A minibinder for a Thermaceae transglycosylase SLT domain-containing protein

Target sequence, possibly a single domain of the protein: MALAQLARNPWVWLGAIGALILLRPRGGLEANAKPAPTPRDGAGCGYPRSDLPPAVAKTNAELIERTWGIILADNGRVNDLAQSYGYEAPPGQYARDLAAALVGAAQSAGVPLDLLVAQSRRESNHVPTVVTNTYLSIGWEDAAIRRAVANNWAIGPLQVKPGVFPEVGLPSPSRWLGDPVRWSSQARLRDAVLAGARYLAKQKSRYGTWCAALHAYTVGPTAYANGARADGYVSQIIAWANGYTELRT

Starting minibinder, 92 residues: MDAEEAKRKLEEIFEKHGLSKDFKIMATLMDAEGNIQIQMIINPDPKDSEETARKKVIEMLDLAEDFAEENGLDLELYVLNSKNGYMSKTKI

In silico complex, binder last:
Amino acid sequence: MALAQLARNPWVWLGAIGALILLRPRGGLEANAKPAPTPRDGAGCGYPRSDLPPAVAKTNAELIERTWGIILADNGRVNDLAQSYGYEAPPGQYARDLAAALVGAAQSAGVPLDLLVAQSRRESNHVPTVVTNTYLSIGWEDAAIRRAVANNWAIGPLQVKPGVFPEVGLPSPSRWLGDPVRWSSQARLRDAVLAGARYLAKQKSRYGTWCAALHAYTVGPTAYANGARADGYVSQIIAWANGYTELRT
Amino acid sequence: MDAEEAKRKLEEIFEKHGLSKDFKIMATLMDAEGNIQIQMIINPDPKDSEETARKKVIEMLDLAEDFAEENGLDLELYVLNSKNGYMSKTKI
């Protein structure tokens, strides 16, 4: 076998190092992986921070208003960006739609709201977009969703790959394109956020702690089981979540 | 259309739309199935706002898709993002 054809191989010229960084796609490719617990998976991450006052019960309406305010504080351009990304809603409406989706998803999936909001910030800065596997944002329009399905690209504020949706009991995003009345921009947002919340909850159930779940969410459960970790991703989310004290319930 | 002609024509399209500095086609080849594989480097302009950069990517994808459709081609892009070093295949 001659290696003289290296110039013909598209991957050789571009370098395999970039592809190796992406070895561990998010989404459930493995049926069952149970890593041994490690100190940084739970005990060392500091969530929730032990010095916080007791949580106070809040209504969904209160949580939505507080979440809405946090989204705007985190990204003051979020409504303008959502509009330019093709999110179809009245001007200024997106941040409230996202707040409602996050509160509903956290409650339905049993995940902490502060953690989910922090995750939305870390994944996308709250923006409703498809992002390619080379981290290029292409928005929320039908063409973006079609390309995400064809290429397995991450969707929405929680950056969920299309294959995860059926895994957590939701229709594939390919179904959105065939029924635009049912699958408005807001309905797509609601399902994308719910998919991310359910996927995080699935990782929590599998690995036992929120820190382990966050690692597994971003590196993929197979890679996590094999020792992959995303310490910067997890630590940033935990720091933000602990700071969202008004969302504690 | 052969791979070299596809490269030349797509480069002309990108140049006409002001995209040739952001999206450089480095090589093309035709595989055994007749797909044209295009090796592309994406060079984000650091002066671009996030919105401008997004619109350029969308325009590039639209132009490549239109080009493929108009010419009956099966295109695959092998994209390297020069800013972060990530590389991936993109179906048109």

The site on this transglycosylase SLT domain-containing protein had a hydrophobic side and a more polar one. The binder's strands lay against a largely nonpolar target helix bearing P10, W11, L14 and I21, and reached target loop residues N133 to Y135, N151 and W153. Its second helix met target S84, Y85 and L136 to I138, and formed salt bridges with R146 and R147. All structures and binding effects described here were computed rather than measured, so experiments might show something different. Each step made one substitution in the best design so far and was judged against it.

1. R54I replaced an arginine in the binder's second helix that hydrogen-bonded to the backbone of target S84 and lay against Y85, S137 and I138. Predicted binding was far weaker. The variant could not be placed reliably on the target, but a short, branched hydrocarbon presumably supplied neither arginine's reach nor its hydrogen bond.

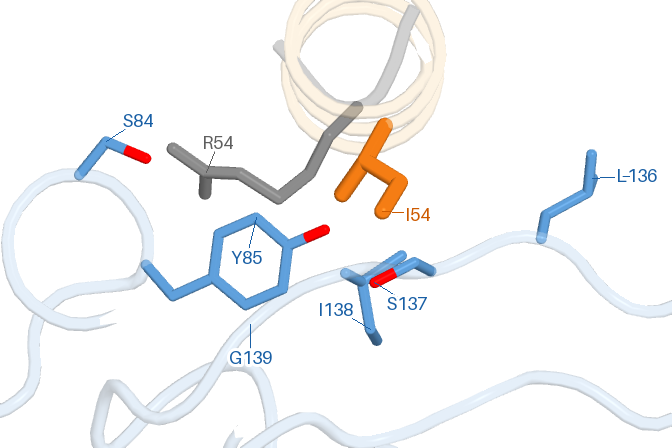
R54I overlaid on the earlier pose, with the old side chain gray, the new one orange and target residues, including S84, Y85, S137 and I138, blue. Each close-up shows one of several predicted models, with close polar atoms joined by dashes; only those that persist from model to model count as bonds in the text.

2. S88T added a methyl group to a serine on the binder's fourth strand that rested against target N133. The modelled interface deteriorated sharply, leaving no dependable contacts to inspect. Threonine keeps the hydroxyl and generally suits strands, so limited room beside the target loop seemed the likeliest cause.

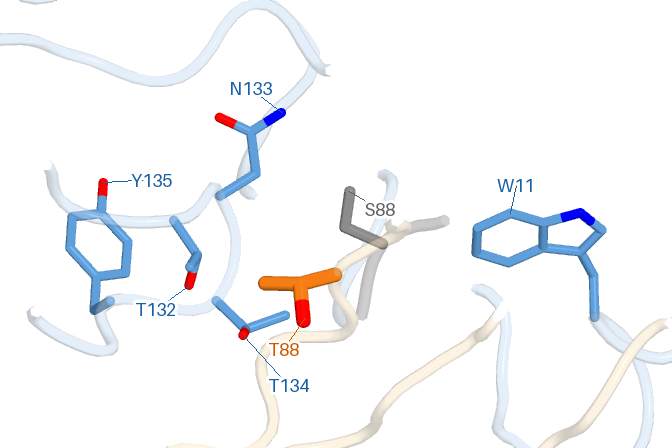
S88T superimposed on the earlier pose, near target N133, T134 and Y135.

3. L61V shortened a leucine in the binder's second helix that leaned on target R147. The variant was expected to be a much weaker binder, and its position on the target became uncertain. Leucine can cover the aliphatic stem of an arginine, which valine may have been too short to reach; valine is also less favorable in a helix.

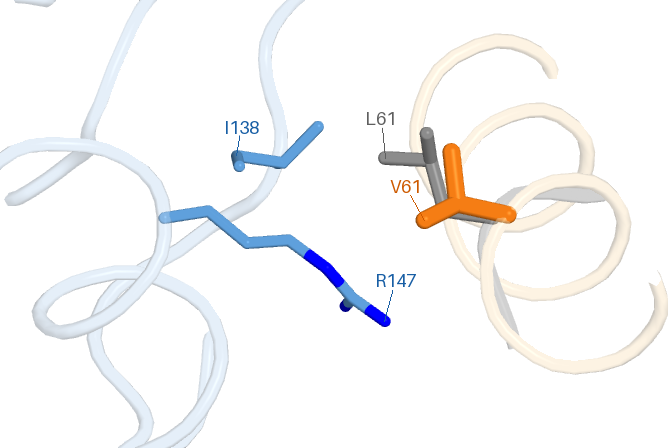
L61V laid over the earlier pose, with target I138 and R147.

4. L29W put tryptophan on the binder's first strand, where leucine had contacted target P10. Predicted binding became much weaker. No trustworthy arrangement of the complex emerged, perhaps because the large indole could not fit against the start of the target helix.

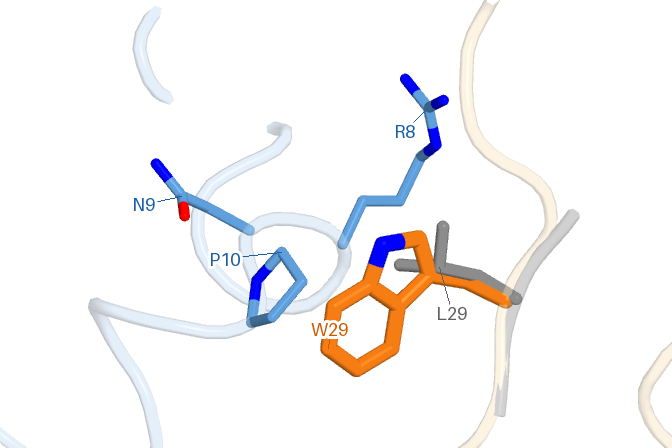
L29W in the frame of the earlier pose, beside target R8, N9 and P10.

5. I41Y changed an isoleucine on the binder's second strand that only grazed target L14. The result was a severe deterioration of the modelled interface, with no well-defined binding geometry. A light contact need not mean spare room, and tyrosine may have crowded this hydrophobic spot or buried its hydroxyl without a partner.

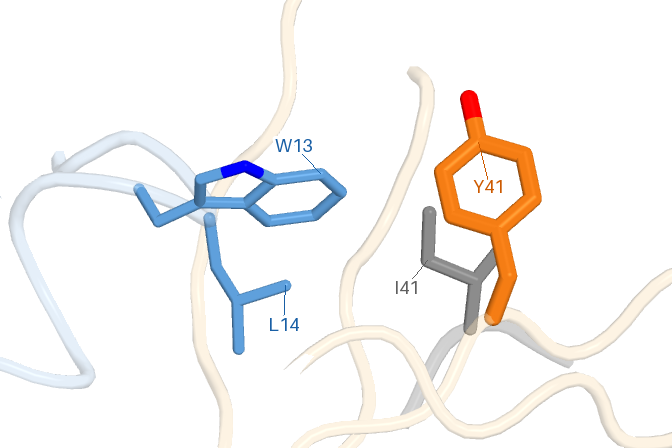
I41Y overlaid on the earlier pose, next to target W13 and L14.

6. M87L exchanged one hydrophobic residue for another on the binder's fourth strand, where methionine lay against target L14. This design was expected to bind far more weakly, and its docking was unresolved. Methionine's flexible, unbranched chain plausibly followed the surface of the target helix in a way that branched leucine could not.

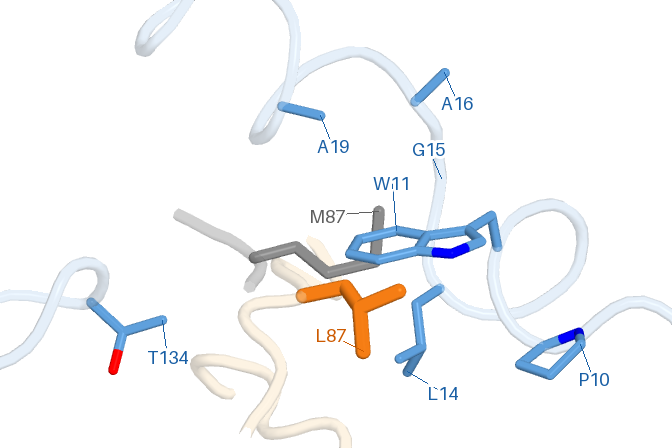
M87L superimposed on the earlier pose, with target W11, L14 and G15 among the residues drawn.

7. S88K placed a long, positive side chain where the binder's serine had touched target N133. Predicted binding was far weaker, and the lysine's contacts could not be assigned. Taken with the threonine result, this suggested that the position needed a small side chain, although the charge may have added its own penalty.

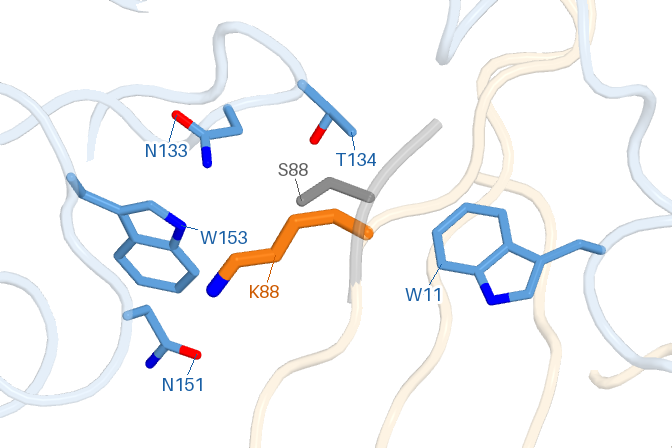
S88K laid over the earlier pose, near target N133, N151 and W153.

8. T28A trimmed a threonine on the binder's first strand that had no persistent contact with the target. The modelled interface improved greatly, and this variant became the best design so far. Alanine had no consistent target partner either, so the contacts did not explain the gain. One possibility was that the smaller, nonpolar residue let the binder's own fold settle into a more suitable shape.

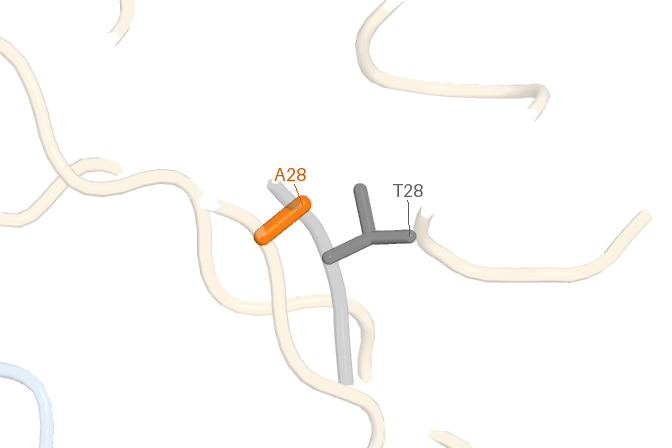
T28A in the binder, with no target residue close enough to be drawn.

9. S82G, made with T28A in place, removed a binder loop side chain that brushed target I21 and R26. The variant was expected to be a far weaker binder and had no reliable placement. Such light contacts seemed insufficient to account for the loss; glycine may instead have loosened the loop between binder N81 and N84, which hydrogen-bonded to target T134.

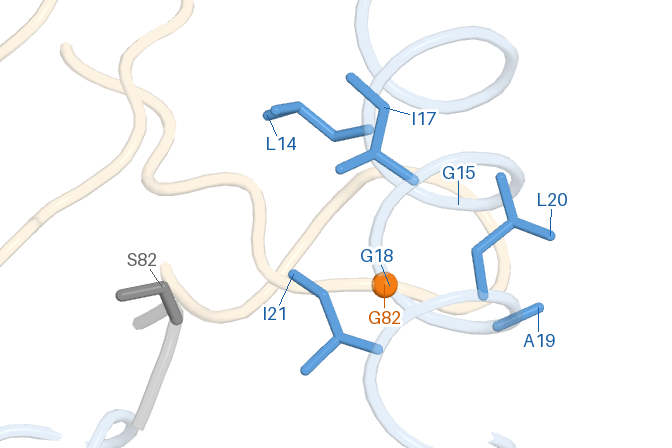
S82G overlaid on the earlier pose, alongside target I17, G18 and I21.

10. L80N put an amide on the binder's third strand, where leucine now nestled against target L14, I17, G18 and I21. The modelled interface deteriorated badly, and no bound arrangement could be trusted. Asparagine is not much smaller than leucine, but it probably paid for shedding water against a surface with little to offer its polar groups.

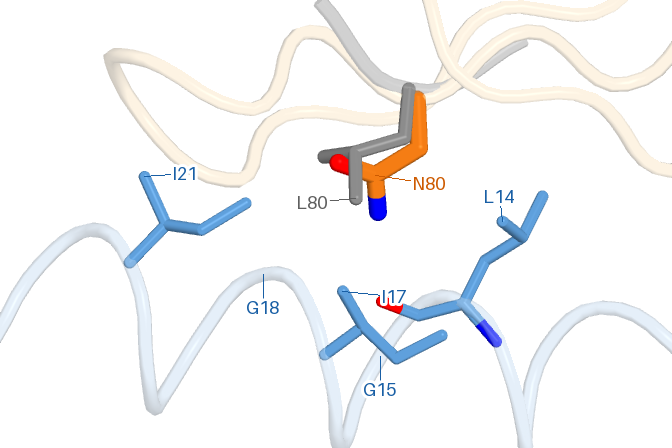
L80N superimposed on the earlier pose, facing target L14, I17, G18 and I21.

11. K83A cut back a binder loop lysine that was linked to target R26 by a backbone hydrogen bond. Predicted binding was stronger, and K83A joined T28A in the best design so far. The alanine kept no steady contact with the target, so no new interaction accounted for the gain. Removing a positive charge near target R26 may have eased repulsion, or alanine may have suited the loop's shape better.

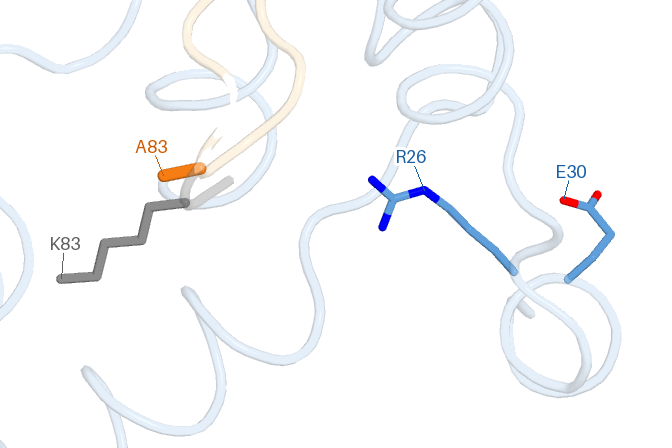
K83A, shown with target R26 and E30.

12. R54E, on the design carrying T28A and K83A, reversed the charge of the binder arginine that now hydrogen-bonded to both the backbone and the side chain of target S84 and contacted Y85, S137 and I138. Much weaker binding was predicted, without a settled position on the target. Like isoleucine, glutamate is shorter than arginine and cannot donate a hydrogen bond to a backbone carbonyl, which pointed to reach and donor groups as the features that mattered.

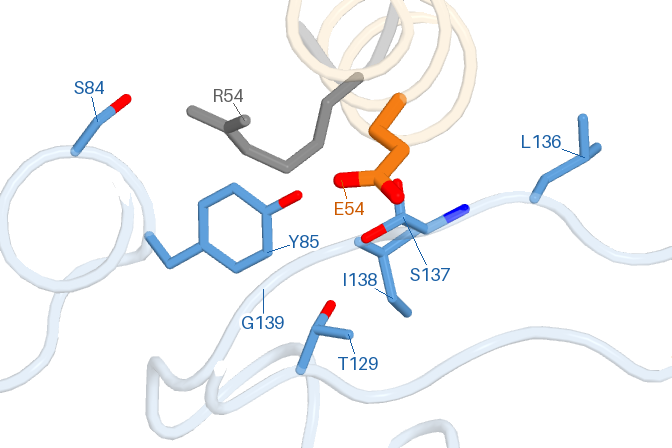
R54E laid over the earlier pose, among target S84, Y85, S137 and I138.

13. N84L swapped a binder loop asparagine, hydrogen-bonded to the backbone of target T134, for a hydrophobic residue of similar shape. The modelled interface deteriorated greatly, and the complex was too uncertain to yield contacts. Leucine's side chain cannot form hydrogen bonds, so it may have left the target backbone without a partner.

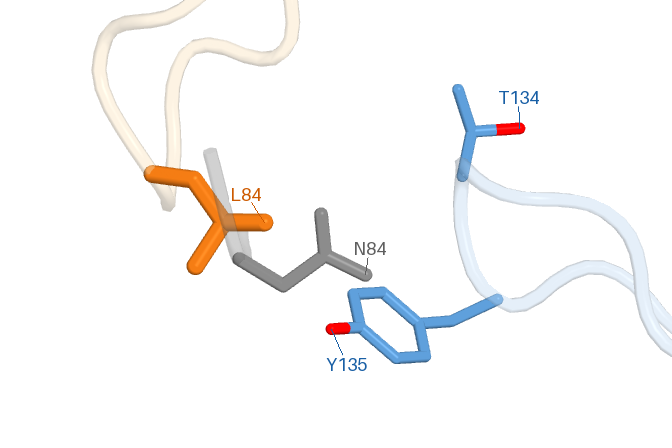
N84L, shown with target T134 and Y135.

14. E50Q neutralized a glutamate in the binder's second helix that hydrogen-bonded to target Y85 and rested against it. The variant was expected to be a weaker binder and was not kept. Glutamine made only glancing contact with target L81 and Y85, and the hydrogen bond was gone. A charged carboxylate was probably the better acceptor for the tyrosine hydroxyl.

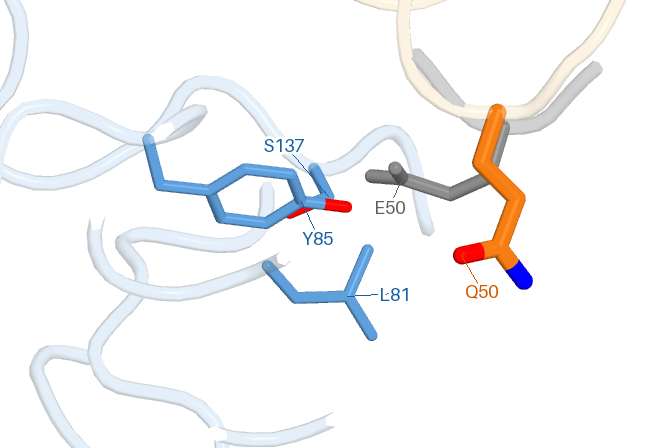
E50Q, shown with target L81, Y85 and S137.

15. N84P introduced proline in place of the binder asparagine that bonded to the backbone of target T134. Predicted binding was much weaker, with no clear binding mode. Proline and leucine both lack the side-chain amide, making its loss the simplest shared explanation, though proline may also have distorted the loop.

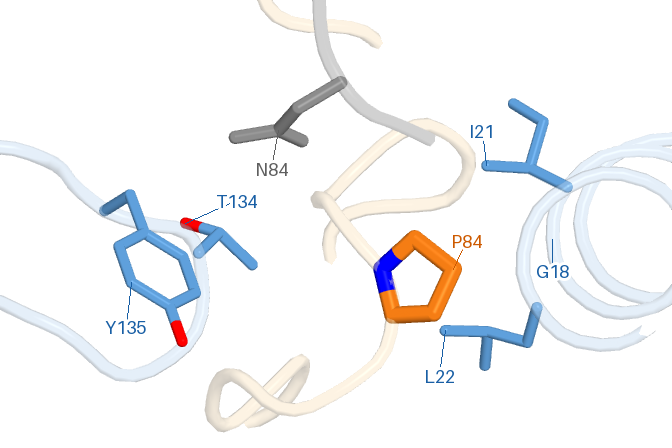
N84P overlaid on the earlier pose, near target I21, T134 and Y135.

16. M26Y set an aromatic ring on the binder's first strand, where methionine lay against target W13. The modelled interface deteriorated severely, and the new side chain's contacts could not be established. A pliable methionine may have molded itself to the tryptophan where a rigid, bulkier tyrosine could not.

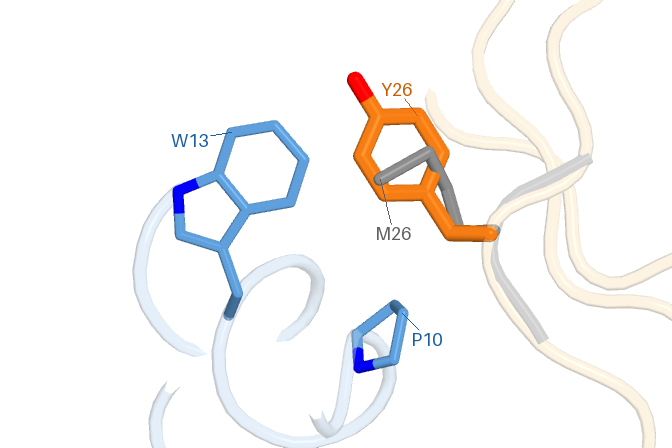
M26Y superimposed on the earlier pose, beside target P10 and W13.

17. G85Y added a large side chain at the start of the binder's fourth strand, where glycine had only skimmed target I21. This variant was expected to be a far weaker binder, and its orientation on the target was in doubt. The ring may have collided with the target helix, or the exit from the binder's loop may have needed backbone angles that glycine adopts most easily.

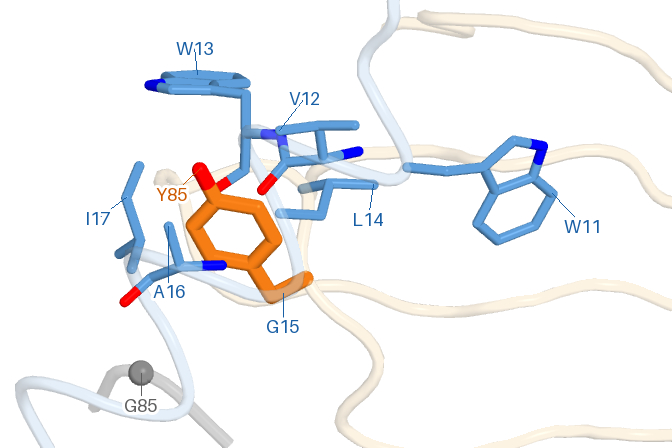
G85Y laid over the earlier pose, with target residues W11 through I17.

The best design overall carried T28A and K83A, and its predicted binding was far stronger than that of the start, with a confidently modelled interface. Its sequence was: MDAEEAKRKLEEIFEKHGLSKDFKIMAALMDAEGNIQIQMIINPDPKDSEETARKKVIEMLDLAEDFAEENGLDLELYVLNSANGYMSKTKI

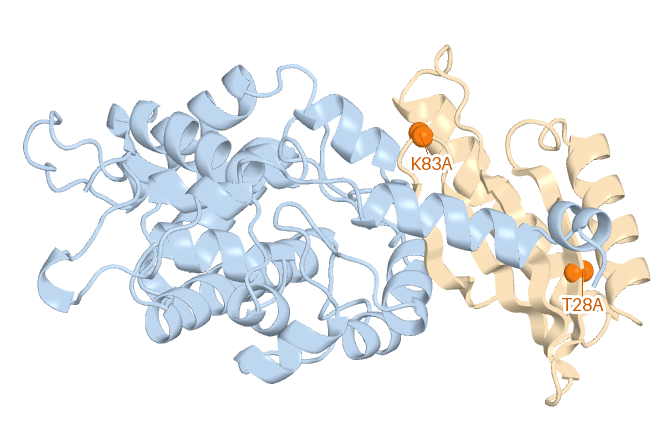
The whole final complex, with the target pale blue, the binder pale orange and the side chains that differ from the start as orange spheres.

Against this target, the predictions favored closely fitted hydrophobic side chains along the nonpolar helix: binder M26 on target W13, binder L80 on target L14 and I17, and binder M87 on target L14 and G15. On the more polar side they favored specific hydrogen-bonding groups, namely a long donor at binder R54 for target S84, a carboxylate at binder E50 for target Y85, and an amide at binder N84 for the backbone of target T134. Binder L61 was preferred to the shorter valine against target R147. The final model also had salt bridges from binder D62 to target R147 and from binder E65 to target R146 and R147, with binder Y78 against target W11 and binder Y86 against target T134 and Y135, but no step tested those positions.

The predictions disfavored the bulkier residues tried at binder positions 26, 29, 41, 85 and 88, a polar amide at 80, branching at 87 and glycine at 82. Even conservative exchanges at the interface were costly. What they favored was keeping the contacting side chains intact, with alanine at binder positions 28 and 83, where the benefit appeared to be indirect.